Designing a nanobody against a SPOR domain-containing protein

The target is a SPOR domain-containing protein from Cellvibrionaceae, possibly just one domain of it.

Target sequence: MQATIVYGFDSAQVASRFLNRVRASDFRGVKASFRQGGTQVRIVYPLAELDGYDSTCADLDELASALDGIEISHQ

Starting nanobody: QVQLQESGGGLVQAGGSLRLSCAASGSVTSDDPMGWYRQAPGKQREFVAISRGDRVLYAGSVKGRFTISRDNAKNTVYLQMNSLEPEDTAVYYCNVIARHISYWGQGTQVTVSA

Predicted structure:
Amino acid sequence: MQATIVYGFDSAQVASRFLNRVRASDFRGVKASFRQGGTQVRIVYPLAELDGYDSTCADLDELASALDGIEISHQ
Amino acid sequence: QVQLQESGGGLVQAGGSLRLSCAASGSVTSDDPMGWYRQAPGKQREFVAISRGDRVLYAGSVKGRFTISRDNAKNTVYLQMNSLEPEDTAVYYCNVIARHISYWGQGTQVTVSA
């Protein structure tokens, strides 16, 4: 099962920093790509369907919030 | 569960203004991202603007012309659309992400004539 989150940022430079932090972290199976001229980052990651708490989303939200990012899509 | 009700759409001439409103019912806080998407016929739905806490973000195509604001006491988000162009014609959808679930309104039509 996969989840998709898109985070938006003030600039492409900030979005790139977020992507670099995601790639430097210990996320397993995470795929990340830029969107909308590089100001948005789309994250696709595996989700354990039996767990009501999505710890990967929580960790990603924390990284994004440290860079003033906003979750703009979640699927 | 969250329900969203949009209003304020309509027909306007190019250069005109409209103000959209979206009221959320249910459990929504200022930390829940709330904003607007739009979809023109035959096109994919695209991001317009979003608010979370005291932060706002805009799509490049609307920056400087559109302003999002939020009344947290009413759980209502507004989109002030100025200097409207025919390319802004679309159904505008309100969106909130509450507890990592996306909720969508029914949409309100905005039509900008040349």

Numbering runs sequentially along each chain, without an antibody scheme. The site centers on the target's last strand, Ile70 to His74, bordered by Gly8 to Asp10, Asp68 and helical Cys57. Every structure and binding verdict here is computed rather than measured. Each round edits the binder and compares it with the template, the best design so far.

Problem 1. Leucine 57 to lysine comes with isoleucine 97 to tyrosine. In CDR2, Leu57 rests on target Gly8, Phe9, Asp10 and Ile70; in CDR3, Ile97 lies along target Glu71 to Ser73. How does predicted binding compare with the template's?

Solution. It is worse, and no reliable pose emerges. Added charge or bulk may disrupt these close fits.

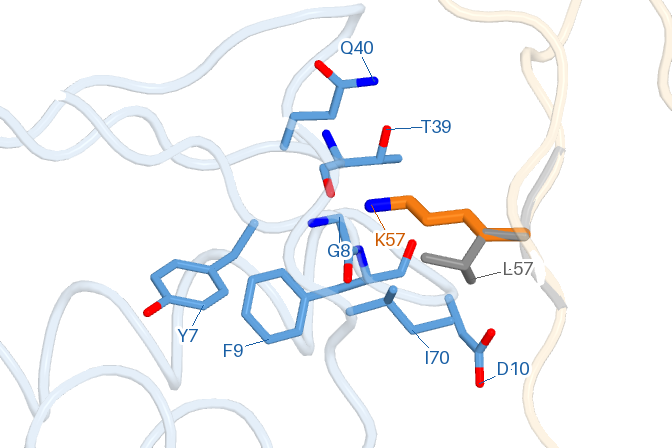
Leucine 57 to lysine, overlaid on the template's pose near target Phe9, Asp10 and Ile70, with the old side chain gray, the new orange and target residues blue. Dashes in these pictures mark polar contacts in a single prediction; the description keeps to bonds found in a majority of the models.

Problem 2. The edits are isoleucine 50 to leucine, arginine 52 to glutamine and serine 102 to asparagine. Ile50 touches target Ile70 and Ile72, Arg52 touches Ile70, and Ser102 hydrogen-bonds to target His74's backbone. Is this variant predicted to be a poorer binder?

Solution. Yes, and its placement is uncertain, so the contacts cannot single out a cause.

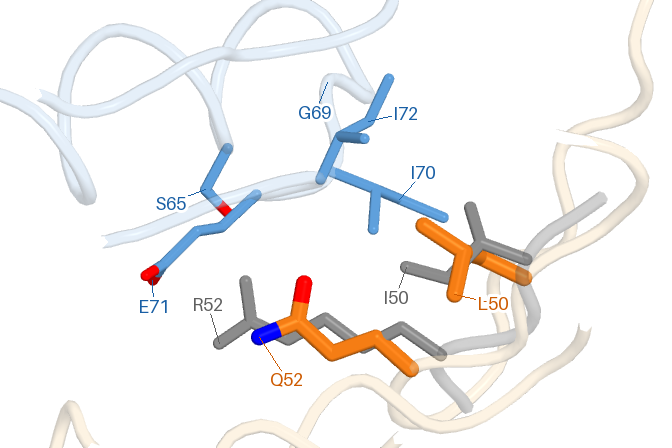
Isoleucine 50 to leucine and arginine 52 to glutamine near target Ser65, Ile70 and Ile72.

Problem 3. This round combines proline 33 to aspartate, arginine 55 to glutamine and leucine 57 to proline. CDR1's Pro33, like Leu57, touches target Ile70; Arg55 salt-bridges to target Asp10 and hydrogen-bonds to Asp68's backbone. What is the computed verdict?

Solution. Very unfavorable: much weaker binding, without a dependable pose. Glutamine cannot form the salt bridge, aspartate suits a hydrophobic neighbor poorly, and proline may distort the backbone.

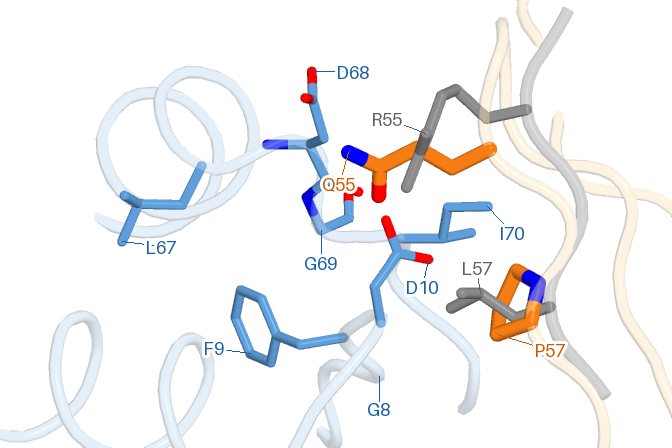
Leucine 57 to proline and arginine 55 to glutamine, overlaid on the template's pose near target Asp10, Asp68 and Ile70.

Problem 4. Asn95, at the base of CDR3, grazes target Ile72. With asparagine 95 to leucine, would modelled binding strengthen?

Solution. Yes, and this becomes the template. Leucine also only grazes Ile72, so contacts explain little, though a nonpolar side chain plausibly suits that neighbor.

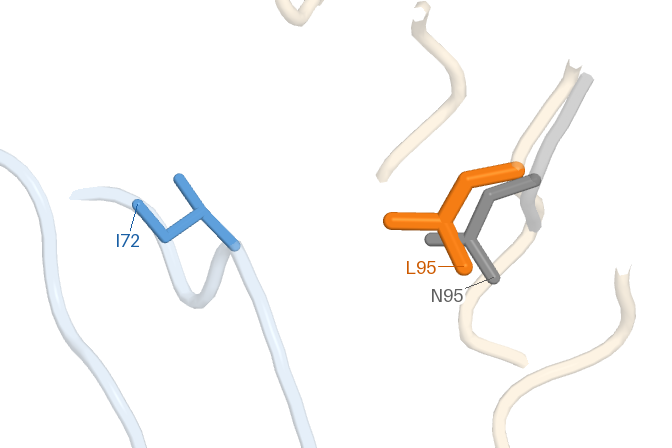
Asparagine 95 to leucine beside target Ile72.

Problem 5. Ile97 lies against target Glu71, Ile72 and Ser73. Following isoleucine 97 to proline, how does predicted binding compare?

Solution. It is worse. Proline keeps those neighbors, but binder His100 trades target Cys57 for Leu47 and Asp54, binder Arg99 takes over Cys57, and binder Arg52 loses a hydrogen bond to target Ser65. Proline probably reshapes the loop.

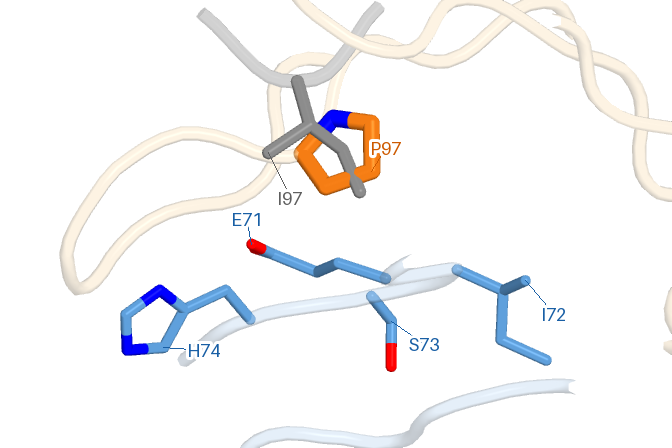
Isoleucine 97 to proline along target Glu71 to His74.

Problem 6. Leu57 covers target Gly8 to Asp10 and Ile70. Is the leucine 57 to isoleucine variant predicted to bind more poorly?

Solution. No, about equally, and the template stays. Isoleucine exchanges target Asp10 for Gly69; binder Lys63 gains a bond to Asp10's backbone while Arg52 loses its bond to target Ser65. Either hydrophobic shape seems acceptable.

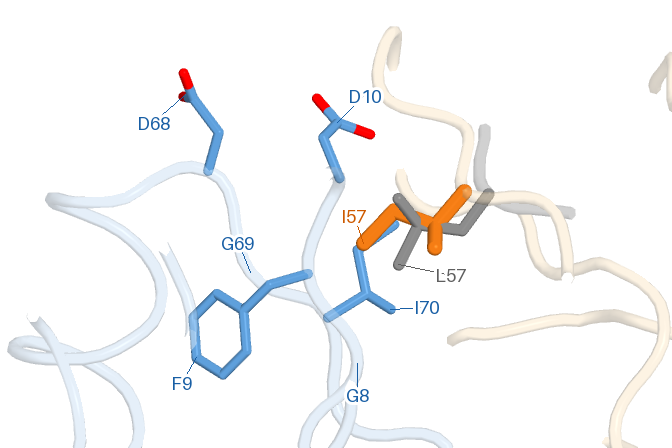
Leucine 57 to isoleucine near target Phe9, Asp10, Gly69 and Ile70.

Problem 7. Isoleucine 50 to leucine accompanies isoleucine 97 to arginine. Both original residues touch target Ile72. What is the predicted verdict?

Solution. Strongly unfavorable, with no trustworthy pose. A long, charged arginine may fit the strand badly, though leucine could contribute.

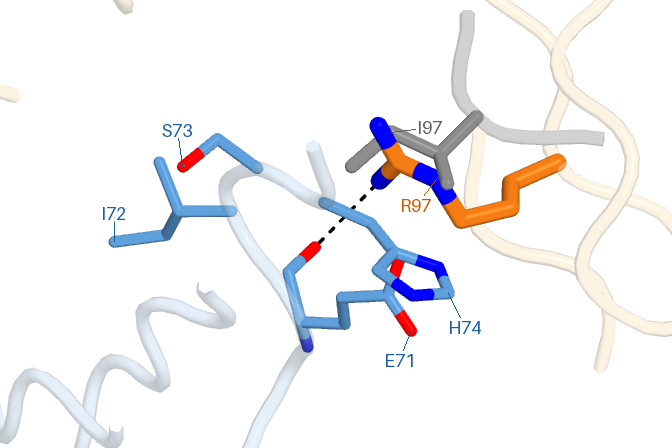
Isoleucine 97 to arginine along target Glu71 to His74.

Problem 8. Arg52 hydrogen-bonds to target Ser65 and leans on Ile70. Would arginine 52 to isoleucine strengthen computed binding?

Solution. No, it would weaken it. Isoleucine keeps Ile70 but cannot bond to Ser65. Binder Pro33 and Leu57 also leave Ile70, and Arg55 loses a salt bridge to target Asp68, suggesting that Arg52 helps seat its neighbors.

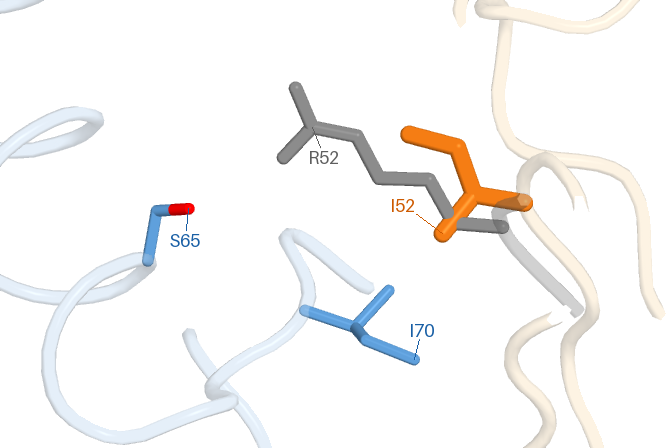
Arginine 52 to isoleucine near target Ser65 and Ile70.

Problem 9. The edits are arginine 55 to lysine, histidine 100 to leucine and serine 102 to tyrosine. Arg55 pairs with target Asp10 and Asp68. His100 touches target Cys57 and His74 and hydrogen-bonds to Asp61 and Glu71; Ser102 bonds to His74's backbone. How does predicted binding compare?

Solution. It is far worse, and the pose is unresolved. Leucine lacks histidine's polar groups and tyrosine may crowd the strand's end, but neither is tested alone.

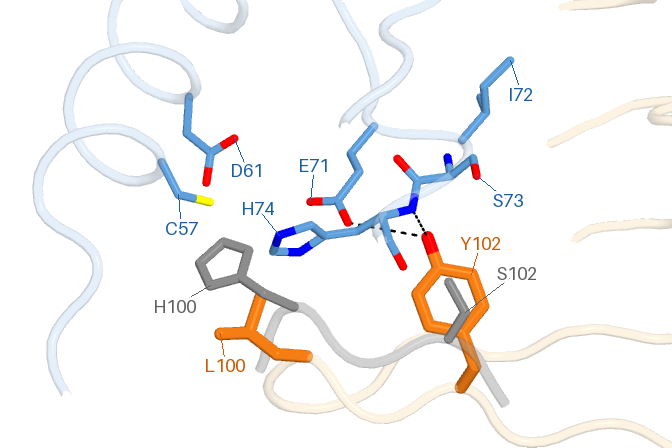
Serine 102 to tyrosine and histidine 100 to leucine near target Cys57, Asp61, Glu71 and His74.

Problem 10. Proline 33 to glycine joins isoleucine 50 to leucine and valine 56 to leucine. Pro33 and Ile50 rest on target Ile70, which Val56 brushes along with Asp10. Is a poorer binder predicted?

Solution. Yes. Gly33 and Leu56 make no lasting contact, and Leu50 only skims target Ile70 to Ile72. The hydrophobic cover over the strand apparently loosens.

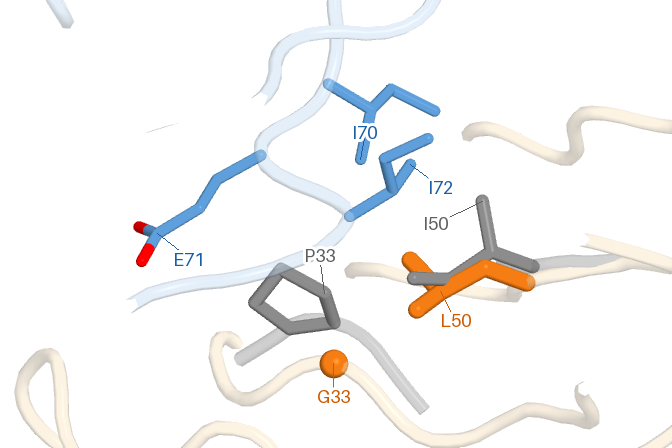
Isoleucine 50 to leucine and proline 33 to glycine near target Ile70 to Ile72.

Problem 11. Histidine 100 to tyrosine comes with isoleucine 101 to arginine. His100 contacts target Cys57, Asp61, Glu71 and His74; Ile101 has no regular partner. What is the modelled verdict?

Solution. Favorable: stronger binding, and both edits enter the template. Tyr100 gives up Asp61 and Glu71, keeps Cys57 and His74, and lies against target Asp54, hydrogen-bonding to its backbone. Arg101 brushes His74, and binder Ser102 gains a backbone-to-backbone bond with it. Tyrosine's longer reach may help, but the credit is shared.

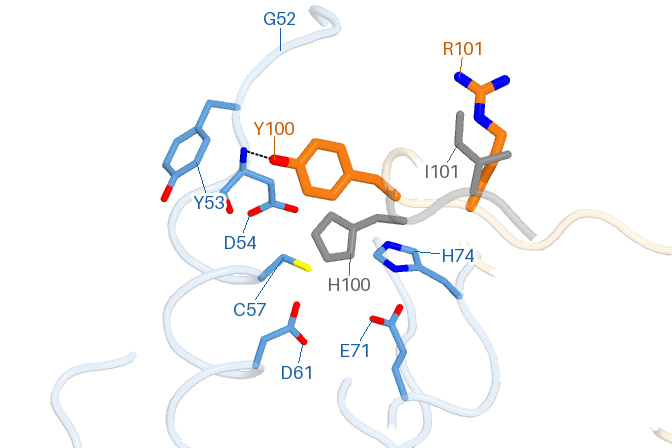
Histidine 100 to tyrosine and isoleucine 101 to arginine near target Asp54, Cys57 and His74.

Problem 12. This round makes arginine 99 to serine, tyrosine 100 to glycine and serine 102 to threonine. Arg99 has no steady partner, Tyr100 spans target Asp54, Cys57 and His74, and Ser102 bonds to His74. Would predicted binding strengthen?

Solution. No, it would weaken. Thr102 preserves the His74 bonds and binder Arg52 gains a salt bridge to target Asp61, but Gly100 retains only its backbone bond to His74. Losing the ring is the likeliest cost.

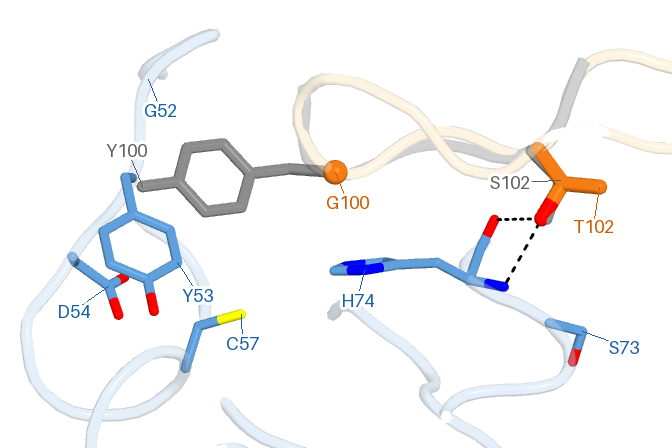
Tyrosine 100 to glycine and serine 102 to threonine near target Asp54, Cys57 and His74.

Problem 13. Ile97 still rests on target Glu71 to Ser73. Following isoleucine 97 to leucine, how does computed binding compare?

Solution. It is worse. Leucine touches the same residues, but binder Ser102 loses its backbone-to-backbone bond with target His74. Isoleucine's particular shape may keep CDR3 aligned.

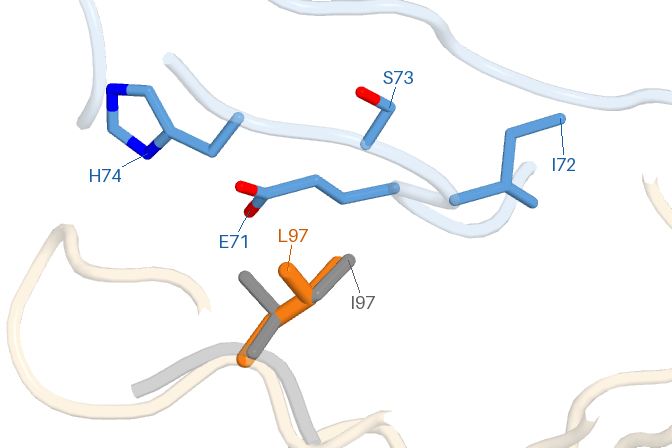
Isoleucine 97 to leucine along target Glu71 to His74.

Problem 14. The edits are proline 33 to isoleucine, leucine 57 to alanine and tyrosine 100 to glycine. Pro33 and Leu57 touch target Ile70, and Tyr100 reaches Asp54, Cys57 and His74. Is this predicted to be a poorer binder?

Solution. Yes, much poorer, with no credible pose. Shrinking side chains on both flanks probably removes too much packing.

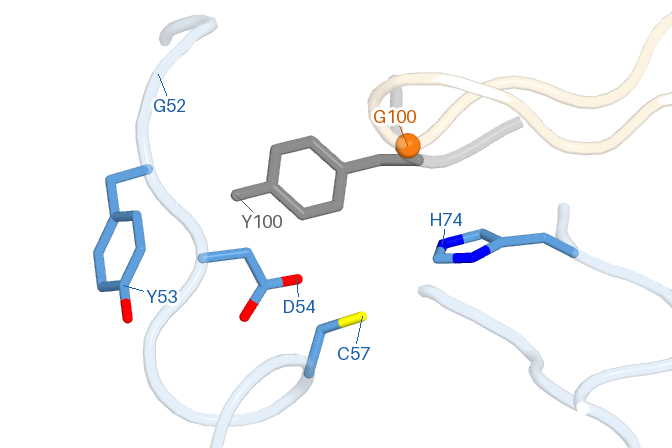
Tyrosine 100 to glycine, overlaid on the template's pose near target Asp54, Cys57 and His74.

Problem 15. Valine 28 to isoleucine and aspartate 32 to asparagine accompany serine 102 to threonine. Neither CDR1 residue steadily touches the target; Ser102 bonds to target His74's backbone. What is the predicted verdict?

Solution. Favorable: stronger binding, and all three carry forward. The CDR1 pair still makes no steady contact, Thr102 keeps the bonds, and binder Arg52 gains a salt bridge to target Asp61. That bridge, or less negative charge facing an acidic site, may help; no edit is isolated.

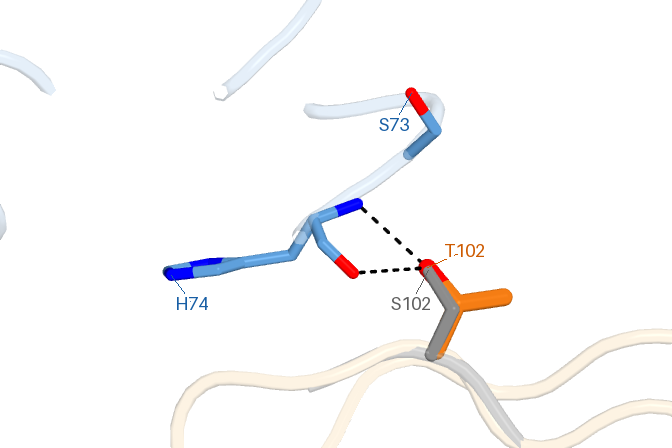
Serine 102 to threonine beside target Ser73 and His74.

Problem 16. Isoleucine 97 to tyrosine joins tyrosine 100 to arginine. Ile97 lines the target strand, while Tyr100 touches target Tyr53, Asp54, Cys57 and His74. Would modelled binding strengthen?

Solution. No, it would weaken greatly, leaving the pose uncertain. Crowding at 97 and the lost ring at 100 are both plausible causes.

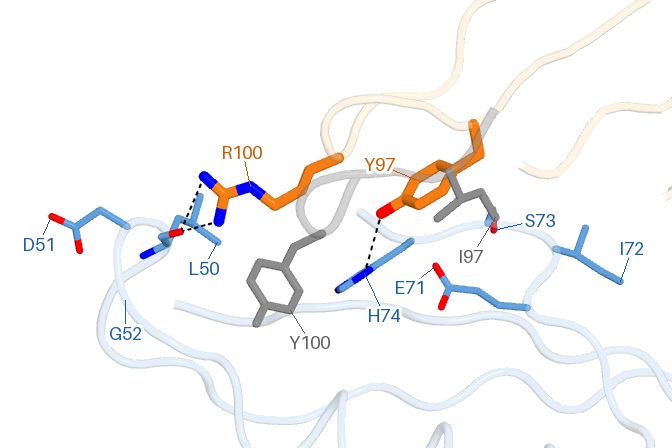
Isoleucine 97 to tyrosine and tyrosine 100 to arginine near target Gly52 and Glu71 to His74.

Problem 17. Ile50 sits on target Ile70 and Ile72. Following isoleucine 50 to valine, how does predicted binding compare?

Solution. It is comparable, and the template stays. Valine keeps both contacts, perhaps because it shares isoleucine's branching near the backbone.

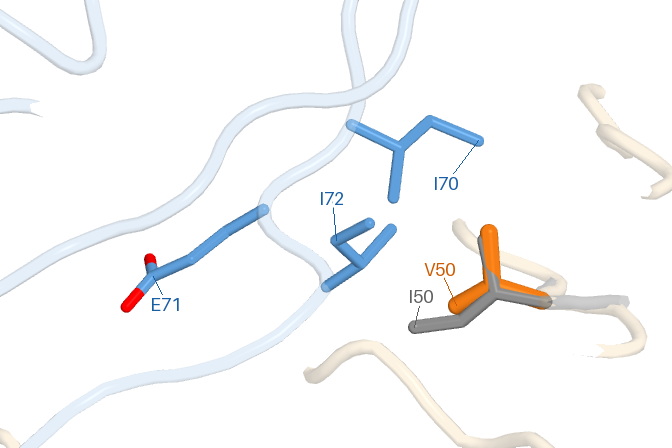
Isoleucine 50 to valine near target Ile70 and Ile72.

The best design comes from round 15 and carries Ile28, Asn32, Leu95, Tyr100, Arg101 and Thr102. It is predicted to bind far better than the start, with a confidently modelled interface.

Final sequence: QVQLQESGGGLVQAGGSLRLSCAASGSITSDNPMGWYRQAPGKQREFVAISRGDRVLYAGSVKGRFTISRDNAKNTVYLQMNSLEPEDTAVYYCLVIARYRTYWGQGTQVTVSA

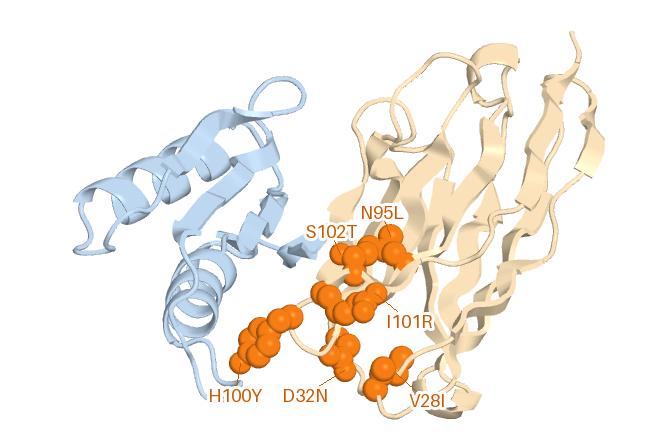
The final complex, with the target pale blue, the binder pale orange and side chains that differ from the start as orange spheres.

The predictions favor a hydrophobic cover over target Ile70 and Ile72: binder Pro33, isoleucine or valine at 50, leucine or isoleucine at 57, Leu95 and specifically Ile97. Framework Phe47 and Tyr37, never edited, also touch Ile72, with Tyr37 bonding to its backbone.

At the acidic rim, they favor binder Arg52 toward target Asp61 and Arg55 toward Asp10 and Asp68. At the strand's end, they favor Tyr100 against target Tyr53, Asp54, Cys57 and His74, with a small hydroxyl-bearing residue at 102 bonding to His74's backbone.

The predictions argue against proline or leucine at 97 and isoleucine at 52. On evidence from combined edits only, they also discourage leucine at 50, bulky or charged residues at 97, glycine at 100, and replacing Pro33 or Arg55.